# Fitting a minibinder to an acidic face of a TenA family protein

A tyrosine sits between an aspartate and a glutamate on one helix of our target, a TenA family transcriptional regulator. Its aromatic ring offers a flat place to pack against on a surface crowded with negative charge. The binder is a 68-residue miniprotein with two helices and a looping C-terminal tail.

Target sequence: MAFSDQLLEEGTHIWDAQKSHPFVTELAAGTLDEAAFKHWVKQDYRYLLDYARLFSIAGAKARDEATMTHLLGVAHEVLDYEMDLHREFAADYGISQAELESTEKAPTCIAYTSFLVRTAHEGSLAEIAGALYPCMQGYLDVGEHMADLATEEHQYTPFIEMYTSDEFRDATAWCRDFVDDCGERYPGEHDAMREAFLTSAKLEYRFWEMAYTQEGWEL

Starting binder sequence: SKSRRYYEGIRRIKRAQRDFLDAGSANPGDRAERARLYREDRAEFKAIYAEYRDELLEGHAPDVPFPF

Here is the predicted structure of the unmutated complex.
């Protein structure tokens, strides 16, 4: 059994919690409150810059040209296209670029992005592989679940289609192979990879909860 | 190593991405029209991606992945 399969098996309860989360089920049904979705859009905008940083640092730590090219390519794609796409989606919901830029990270967003960036700077390449895997494989599995639940097209259909696309499946497959390669090359890193994976997966779950409750600082 | 078809596929994908963003900017605030344009763009993107998928994967298709 590949190491990525072992990680997913250990994270089953976290995946189940994500799939059953009301944000996810209501998004699939087309009934999710727009305020919750807009909260997600704004927080995800702030998250994406740190996600690009994660991949940039991982690329600098990679030991071969192919791995370095892929990791830096992800960082570039986020900055070159994903940020523009995000701004366009936000505008469809009445969120200006100025509003996106001035969005204060919610506590969960700070926790998640701080965890990822700290792991990137202080951790091994293997730890980074463990940390980045849940946001790829988790969104694919949640996306497939949402597609199975959906019975008609609605305003959130583009969201579901993005996470079930062939390009996202291929990107997720690369990430899975990267985790397996690190697990094979660095068997002494398995505990650190597992810890990073499970922590990242819980923060993914919390990100759904953050958006659904429209988490703020409550001051 | 990356092939000629890899670079052709990337160029077509990037063109489609930019055309979509430009069409959306030309119709600000019209959510229904934006959704329609998005659906048409996704169909075009899927066709391009399917045509070049093998070359993109051989070139380590990092230029198109989305964590989003």
């Amino acid at each position: 059994m590949a190491f990525s399969d072992q990680l997913l098996e250990e994270g089953t309860h976290i995946w189940d919690a994500q799939k059953s989360h009301p944000f996810v089920t209501e998004l699939a049904a087309g009934t999710l409150d727009e305020a919750a979705f807009k909260h997600w859009v704004k927080q995800d905008y702030r998250y994406l810059l740190d996600y690009a940083r994660l991949f940039s640092i991982a690329g600098a730590k990679a030991r071969d040209e192919a791995t370095m090219t892929h990791l830096l390519g992800v960082a570039h794609e986020v900055l070159d296209y994903e940020m523009d796409l995000h701004r366009e989606f936000a505008a469809d919901y009445g969120i200006s670029q100025a509003e996106l830029e001035s969005t204060e990270k919610a506590p969960t967003c700070i926790a998640y992005t701080s965890f990822l960036v700290r792991t990137a700077h202080e951790g091994s390449l293997a730890e980074i592989a463990g940390a980045l895997y849940p946001c790829m494989q988790g969104y694919l599995d949640v996306g497939e679940h949402m597609a199975d639940l959906a019975t008609e097209e609605h305003q959130y259909t583009p969201f579901i289609e993005m996470y079930t696309s062939d390009e996202f499946r291929d990107a997720t497959a690369w990430c899975r192979d990267f985790v397996d390669d690190c697990g094979e090359r660095y068997p002494g890193e398995h505990d650190a990879m597992r810890e990073a994976f499970l922590t990242s997966a819980k923060l993914e779950y919390r990100f759904w909860e953050m958006a659904y409750t429209q988490e703020g600082w409550e001051l | 190593s990356k092939s000629r078809r890899y670079y052709e596929g990337i160029r077509r994908i990037k063109r489609a991405q930019r055309d979509f963003l430009d069409a959306g900017s030309a119709n600000p605030g019209d959510r229904a029209e934006r959704a329609r344009l998005y659906r048409e763009d996704r169909a075009e993107f899927k066709a391009i991606y399917a045509e070049y998928r093998d070359e993109l994967l051989e070139g380590h298709a990092p230029d198109v992945p989305f964590p989003f």

At the start, the binder's first helix lays Gln17 and Leu21 against that tyrosine, the target's Tyr81. The second helix pairs arginines with acidic target side chains, and the tail brings in Phe66 and Phe68. The structures and binding effects described here may be plausible, but all are computed rather than measured.

## 1. L21N

With L21N, the design is predicted to bind far worse than the start. Leu21, on the binder's first helix, rests against the target's Tyr81 and Asp84, while the asparagine version finds no reliable placement. A shorter, polar side chain probably covers the tyrosine ring poorly. Leucine stays.

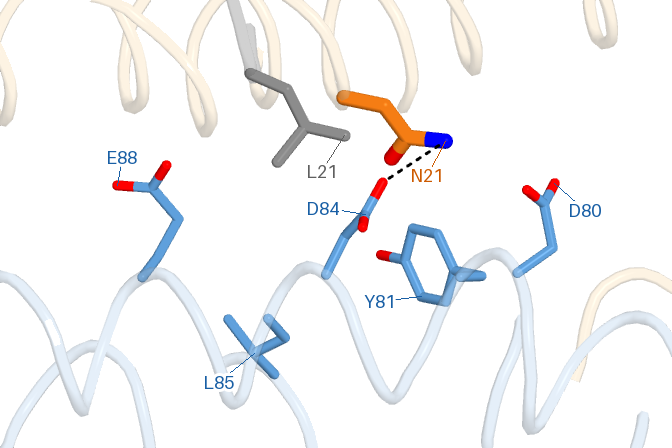
L21N, with the old side chain in gray, the new one in orange and target residues, including Tyr81, Asp84 and Leu85, in blue. Throughout, dashed lines are the polar contacts of just the one model drawn; the discussion ignores those that don't recur across predictions.

## 2. K2R

K2R leaves predicted binding about the same. Near the binder's N-terminus, lysine and arginine both only graze the target's Thr69. Some packing shifts elsewhere, but exchanging positive side chains at this fringe seems to matter little, and the starting design remains the best so far.

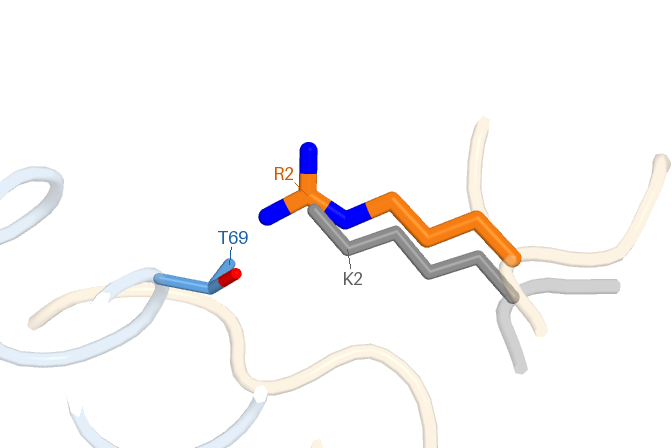
The binder's K2R mutation beside the target's Thr69.

## 3. R31M

The R31M design is predicted to bind worse. Arg31, on the binder's second helix, forms a salt bridge with the target's Glu34, hydrogen bonds to the backbone of Asp92, and lies against Asp92 and Tyr93. Methionine is long and flexible but lacks arginine's flat, polar end. Its pose is too uncertain to show which loss matters, and the mutation is dropped.

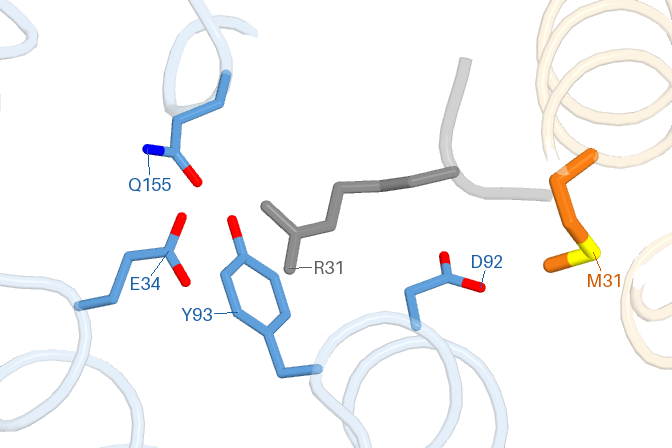
R31M laid onto the earlier design's pose, with the target's Glu34, Asp92 and Tyr93.

## 4. H60N

H60N gives a design predicted to bind far better. In the binder's tail, His60 only brushes the target's Ala66 and His70, whereas Asn60 hydrogen bonds to the Ala66 backbone and to His70. Its compact amide, both donor and acceptor, probably fits where the ring could not. The backbone of the binder's Ala61 also gains a bond to the target's His70, although binder residues Gln17 and Tyr38 lose some contacts. H60N is carried forward.

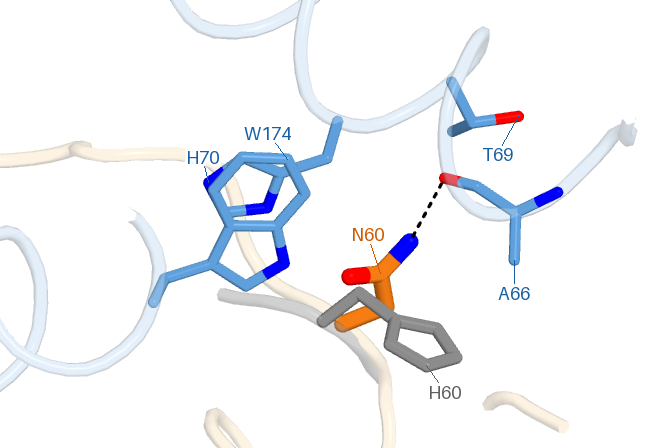
H60N with the target's Ala66, His70 and Trp174.

## 5. Q17W, L21H and L57Y

Together, Q17W, L21H and L57Y yield a design predicted to bind far worse than the best so far. Beforehand, the binder's Gln17 touches the target's Tyr81, Leu21 covers the target's Asp84 and Leu85, and Leu57 meets the target's Asp170. Afterward there is no dependable pose. The new rings may crowd the interface, but no single mutation can be blamed, and none is kept.

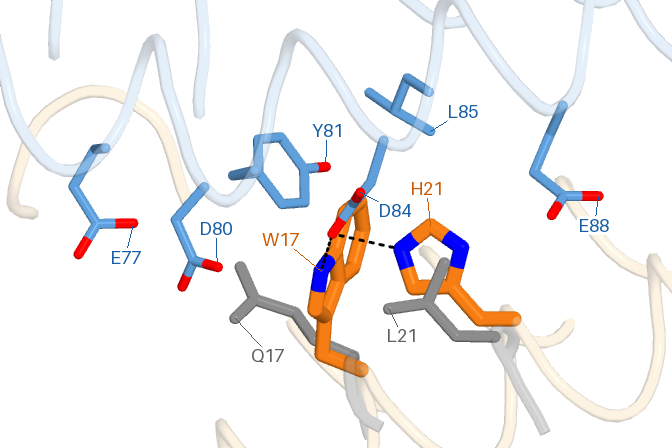
L21H and Q17W near the target's Glu77, Tyr81, Asp84 and Leu85.

## 6. S25R

With S25R, the binder is predicted to bind better. Ser25, on its first helix, scarcely reaches the target's Glu88. Arginine lies along that glutamate and forms a salt bridge with it, so added reach and positive charge are the likely reasons. The binder's Tyr38 also gains a hydrogen bond to the target's Glu161. S25R joins H60N in the best design so far.

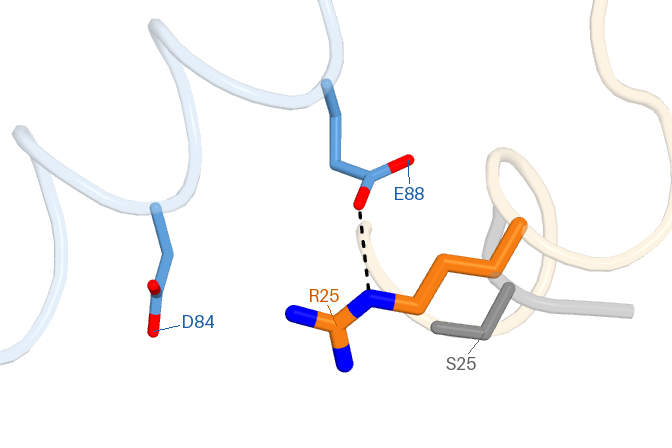
S25R with the target's Asp84 and Glu88.

## 7. G24L

The design carrying G24L is predicted to bind far worse. Gly24, on the binder's first helix, makes only glancing contact with the target's Glu88. Leucine adds hydrophobic bulk there, but the variant cannot be placed with confidence, so contacts do not explain the result. The design is set aside.

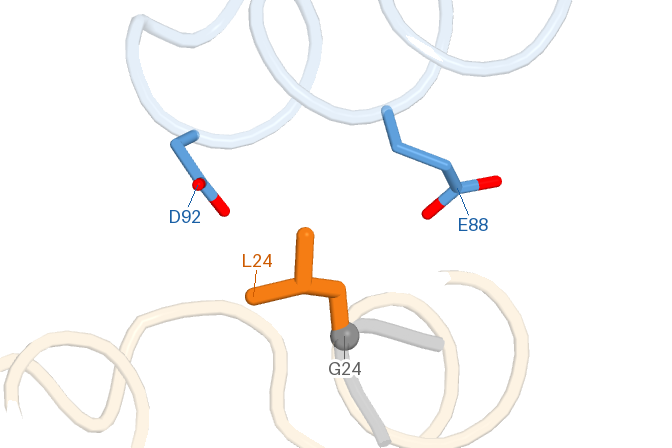
G24L laid onto the earlier design's pose, with the target's Glu88 and Asp92.

## 8. D41F

After D41F, the binder is predicted to bind far worse. Asp41, on its second helix, has no lasting contact with the target, and phenylalanine only skims the target's Tyr81 and Leu85. Meanwhile, the binder's Leu21 comes off Tyr81, and its Tyr38 loses the bond to the target's Glu161. The ring may disturb existing packing while adding little of its own. Aspartate stays.

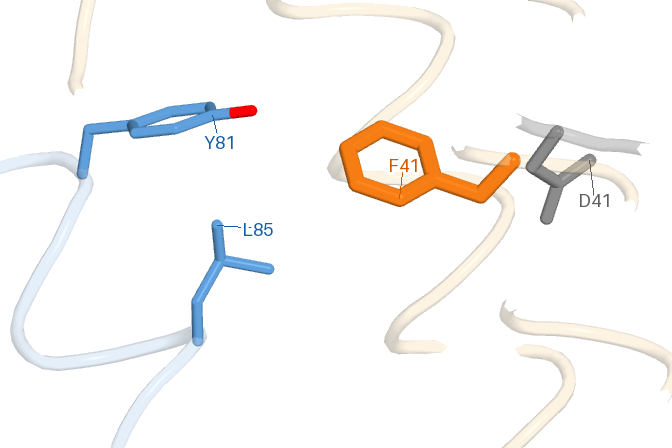
D41F with the target's Tyr81 and Leu85.

## 9. G24L, D63I and P65N

Combining G24L, D63I and P65N gives a design predicted to bind better. The binder's Leu24 now rests on the target's Glu88. In the tail, Asp63 had bonded to the target's His70 and touched Val74 and Ala171, while isoleucine only grazes Glu167 and Ala171. The binder's Pro65 had lain against the target's Glu77 and Tyr81, while asparagine hydrogen bonds to Glu167. The binder's Asn60 also gains a bond to the target's Trp174.

These changed partners suggest that the tail has resettled. G24L alone was strongly unfavorable, so its effect appears to depend on context, or the tail mutations outweigh it. All three are carried forward.

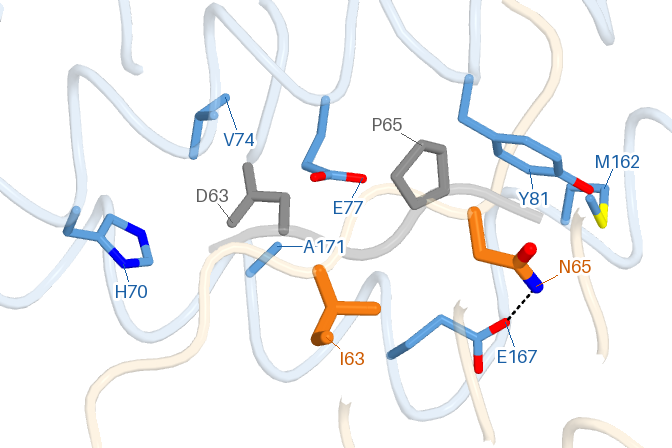
D63I and P65N with the target's His70, Glu77, Tyr81, Glu167 and Ala171.

## 10. Q17I

The Q17I design is predicted to bind far worse. Gln17, on the binder's first helix, lies against the target's Tyr81. With isoleucine, the binder adopts a different pose, in which this position meets the target's Lys202 and Arg206. A branched, nonpolar side chain may suit the original site less well than flexible glutamine, which is retained.

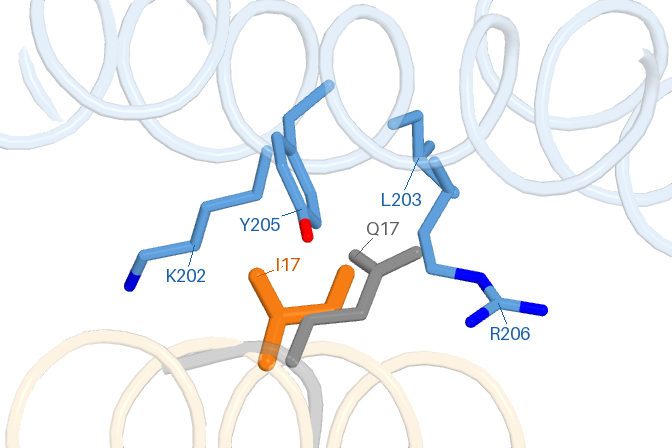
Q17I, with the old binder laid onto the new pose near the target's Lys202 and Arg206.

## 11. K2H

Predicted binding is essentially unchanged by K2H. The binder's Lys2 is only just in reach of the target's Thr69, and histidine makes no consistent contact. As with arginine earlier, there seems to be little to gain or lose here. Lysine stays.

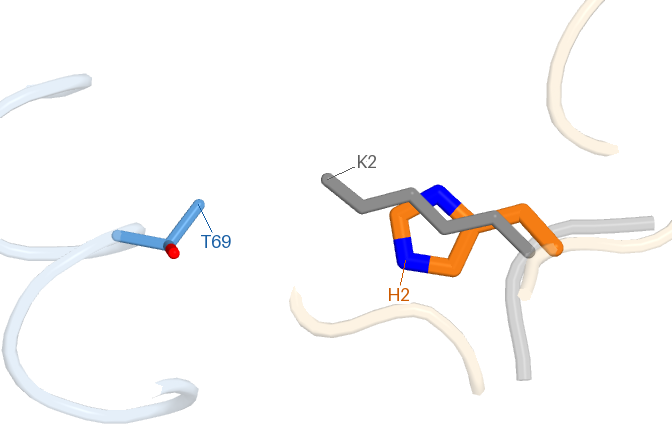
K2H with the target's Thr69.

## 12. Q17M, R25Y and R34H

With Q17M, R25Y and R34H, the design is predicted to bind far worse. Before the mutations, the binder's Gln17 touches the target's Tyr81, its Arg25 pairs with the target's Asp84 and Glu88, and its Arg34 pairs with the target's Glu88 and Asp92. The variant has no trustworthy pose. Removing positive charge from this acidic stretch is a plausible cause, though the mutations are not separated. None is kept.

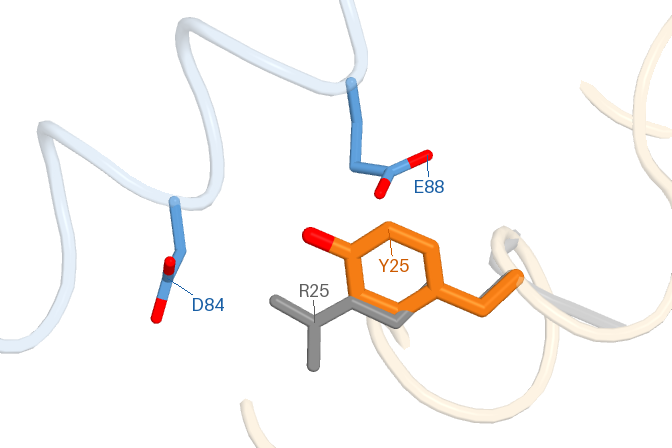
R25Y laid onto the earlier design's pose, with the target's Asp84 and Glu88.

## 13. R42S, F45Y and N60D

A design with R42S, F45Y and N60D is predicted to bind worse. On the binder's second helix, serine loses Arg42's salt bridge to the target's Glu167, while Tyr45 leans on that glutamate as phenylalanine did. In the tail, Asp60 keeps only a backbone hydrogen bond to the target's His70, losing the links to Ala66 and Trp174. Unlike asparagine, a charged aspartate side chain cannot donate a hydrogen bond. The losses at either position could contribute, and the set is dropped.

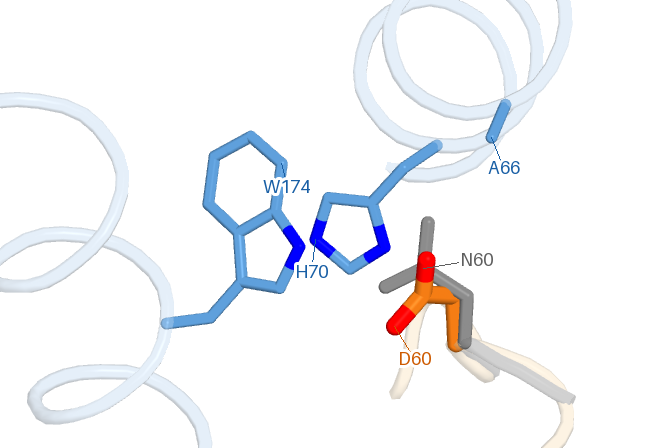
N60D with the target's Ala66, His70 and Trp174.

## 14. R42L

R42L produces a design predicted to bind far worse. Leucine cannot replace the salt bridge between the binder's Arg42 and the target's Glu167, and no convincing pose emerges. This single mutation supports the idea that position 42 needs a long, positive side chain. Arginine stays.

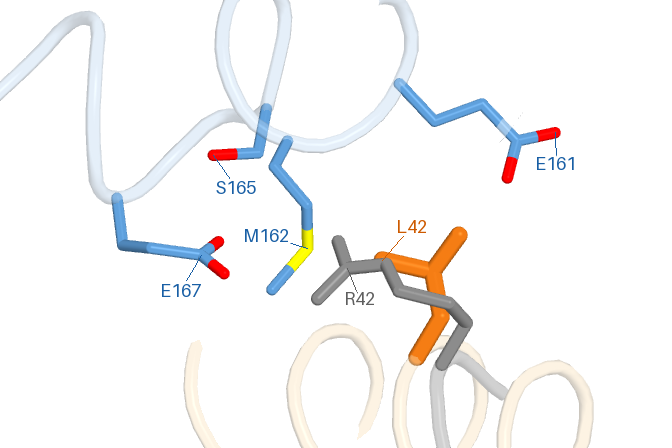
R42L laid onto the earlier design's pose, with the target's Glu161, Met162 and Glu167.

## 15. R31Y

With R31Y, the design is predicted to bind about as well as the best so far. The binder's Arg31 now contributes just a hydrogen bond to the backbone of the target's Asp92, and tyrosine packs against that residue instead. Positive charge therefore seems dispensable here in this design. Tyrosine's flat, polar-tipped ring may supply something methionine lacked, although that variant had a different background. Arginine is retained.

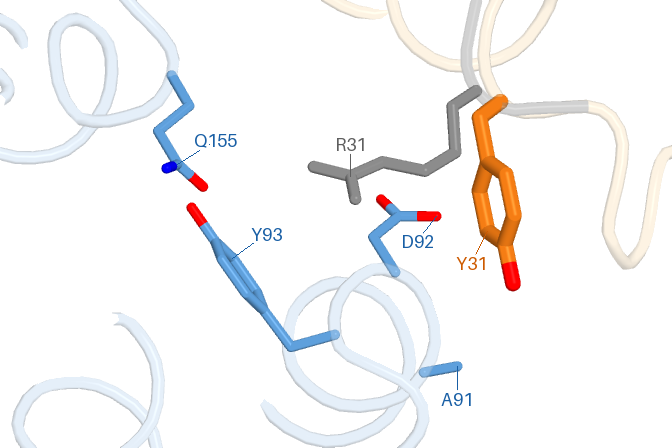
R31Y with the target's Ala91, Asp92 and Tyr93.

## 16. F45K

The F45K design is predicted to bind worse. The binder's Phe45 rests on the target's Glu167, but lysine hydrogen bonds to Tyr81 instead of pairing with that acid. The binder's Leu21 also loses its packing against the target's Tyr81 and Leu85. The new polar contacts apparently do not make up for the lost packing, and phenylalanine stays.

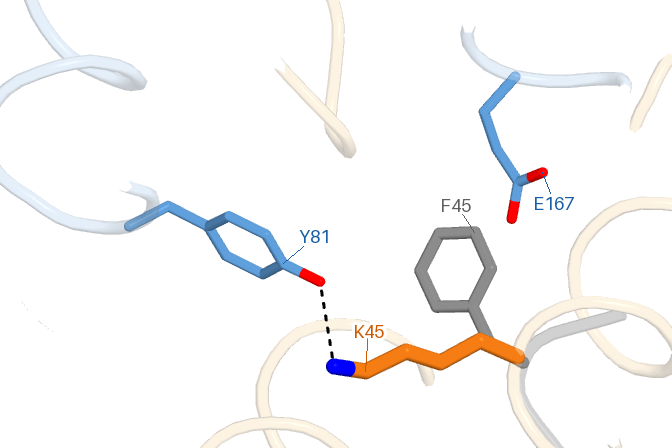
F45K with the target's Tyr81 and Glu167.

## 17. N65K

After N65K, the binder is predicted to bind worse. Asn65, in its tail, both touches and hydrogen bonds to the target's Glu167, whereas lysine merely brushes Met162. A short amide seems to fit this spot better than a long, charged chain, even with an acid nearby. Asparagine stays.

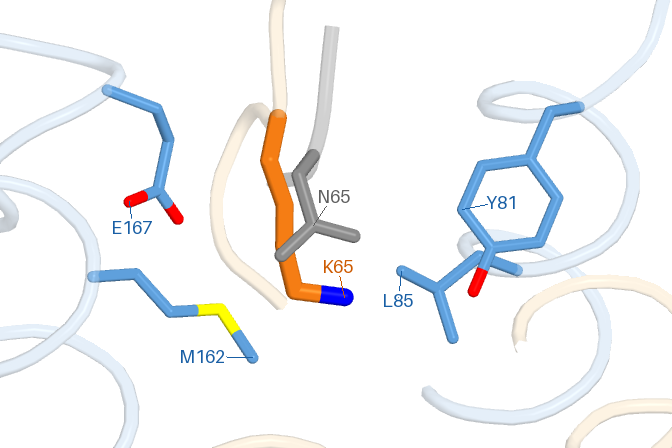
N65K with the target's Tyr81, Met162 and Glu167.

## 18. R42V, R53N and N65V

The combination of R42V, R53N and N65V is predicted to bind far worse. The binder's Arg42 and Arg53 had formed salt bridges with the target's Glu167 and Asp170, respectively. Val42 instead touches the target's Glu161, and Asn53 has no steady partner. The binder's Val65 packs against the target's Met162 and Glu167 and bonds through its backbone to Glu82, but loses the hydrogen bond to Glu167. Lost charge pairing probably contributes, though each mutation's share is unknown. None is kept.

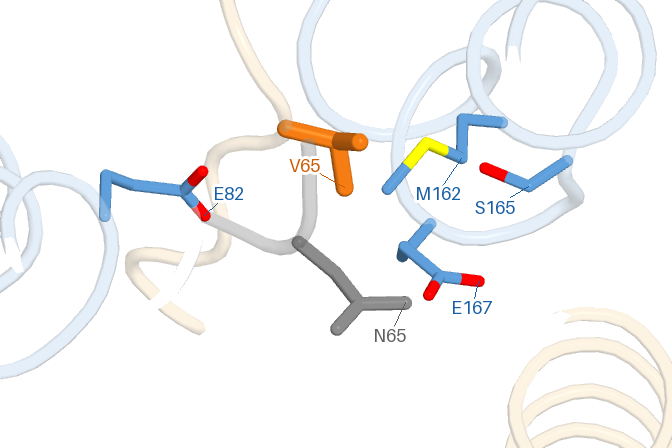
N65V, with the old binder laid onto the new pose near the target's Glu82, Met162 and Glu167.

## What this target wants from a binder

The best design overall is design 9, which carries G24L, S25R, H60N, D63I and P65N. It has a confidently modelled interface and is predicted to bind far better than the start.

Final binder sequence: SKSRRYYEGIRRIKRAQRDFLDALRANPGDRAERARLYREDRAEFKAIYAEYRDELLEGNAPIVNFPF

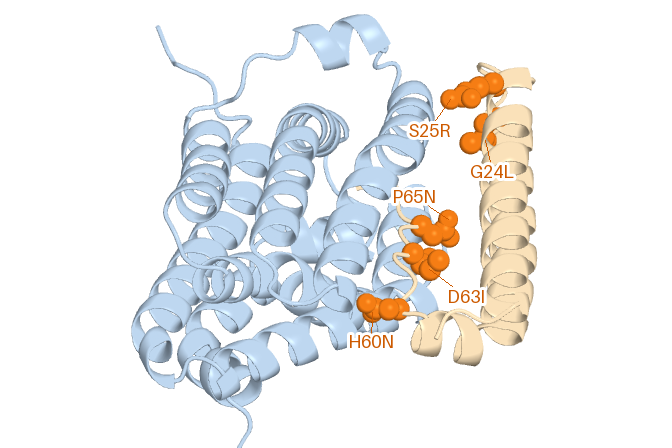
The final complex, with the target in pale blue, the binder in pale orange and the side chains that differ from the start as orange spheres.

The predictions favor arginines that reach the target's acids: binder position 25 to Asp84 and Glu88, 34 to Glu88 and Asp92, 42 to Glu167, and 53 to Asp170. Single mutations support this at 25 and 42, while 34 and 53 change only in combinations. Among these charges, the predictions favor packing, with the binder's Gln17 and Leu21 on the target's Tyr81 and its Phe45 on the target's Glu167.

In the binder's tail, small amides are favored: Asn60 for the target's Ala66, His70 and Trp174, and Asn65 for its Glu167. The binder's Phe66, Pro67 and Phe68 cover a largely hydrophobic target patch that includes Phe89, Met162 and Tyr163, though no mutation tests them.

Binder position 2 tolerates both substitutions tried, position 31 accepts tyrosine, and leucine at 24 does well only alongside the tail mutations. The predictions argue against asparagine at 21, isoleucine at 17, methionine at 31, phenylalanine at 41 and removing the arginine at 42. They also disfavor lysine at 45 or 65: even on this acidic surface, added positive charge appears to help only where it can reach a partner without displacing a useful contact.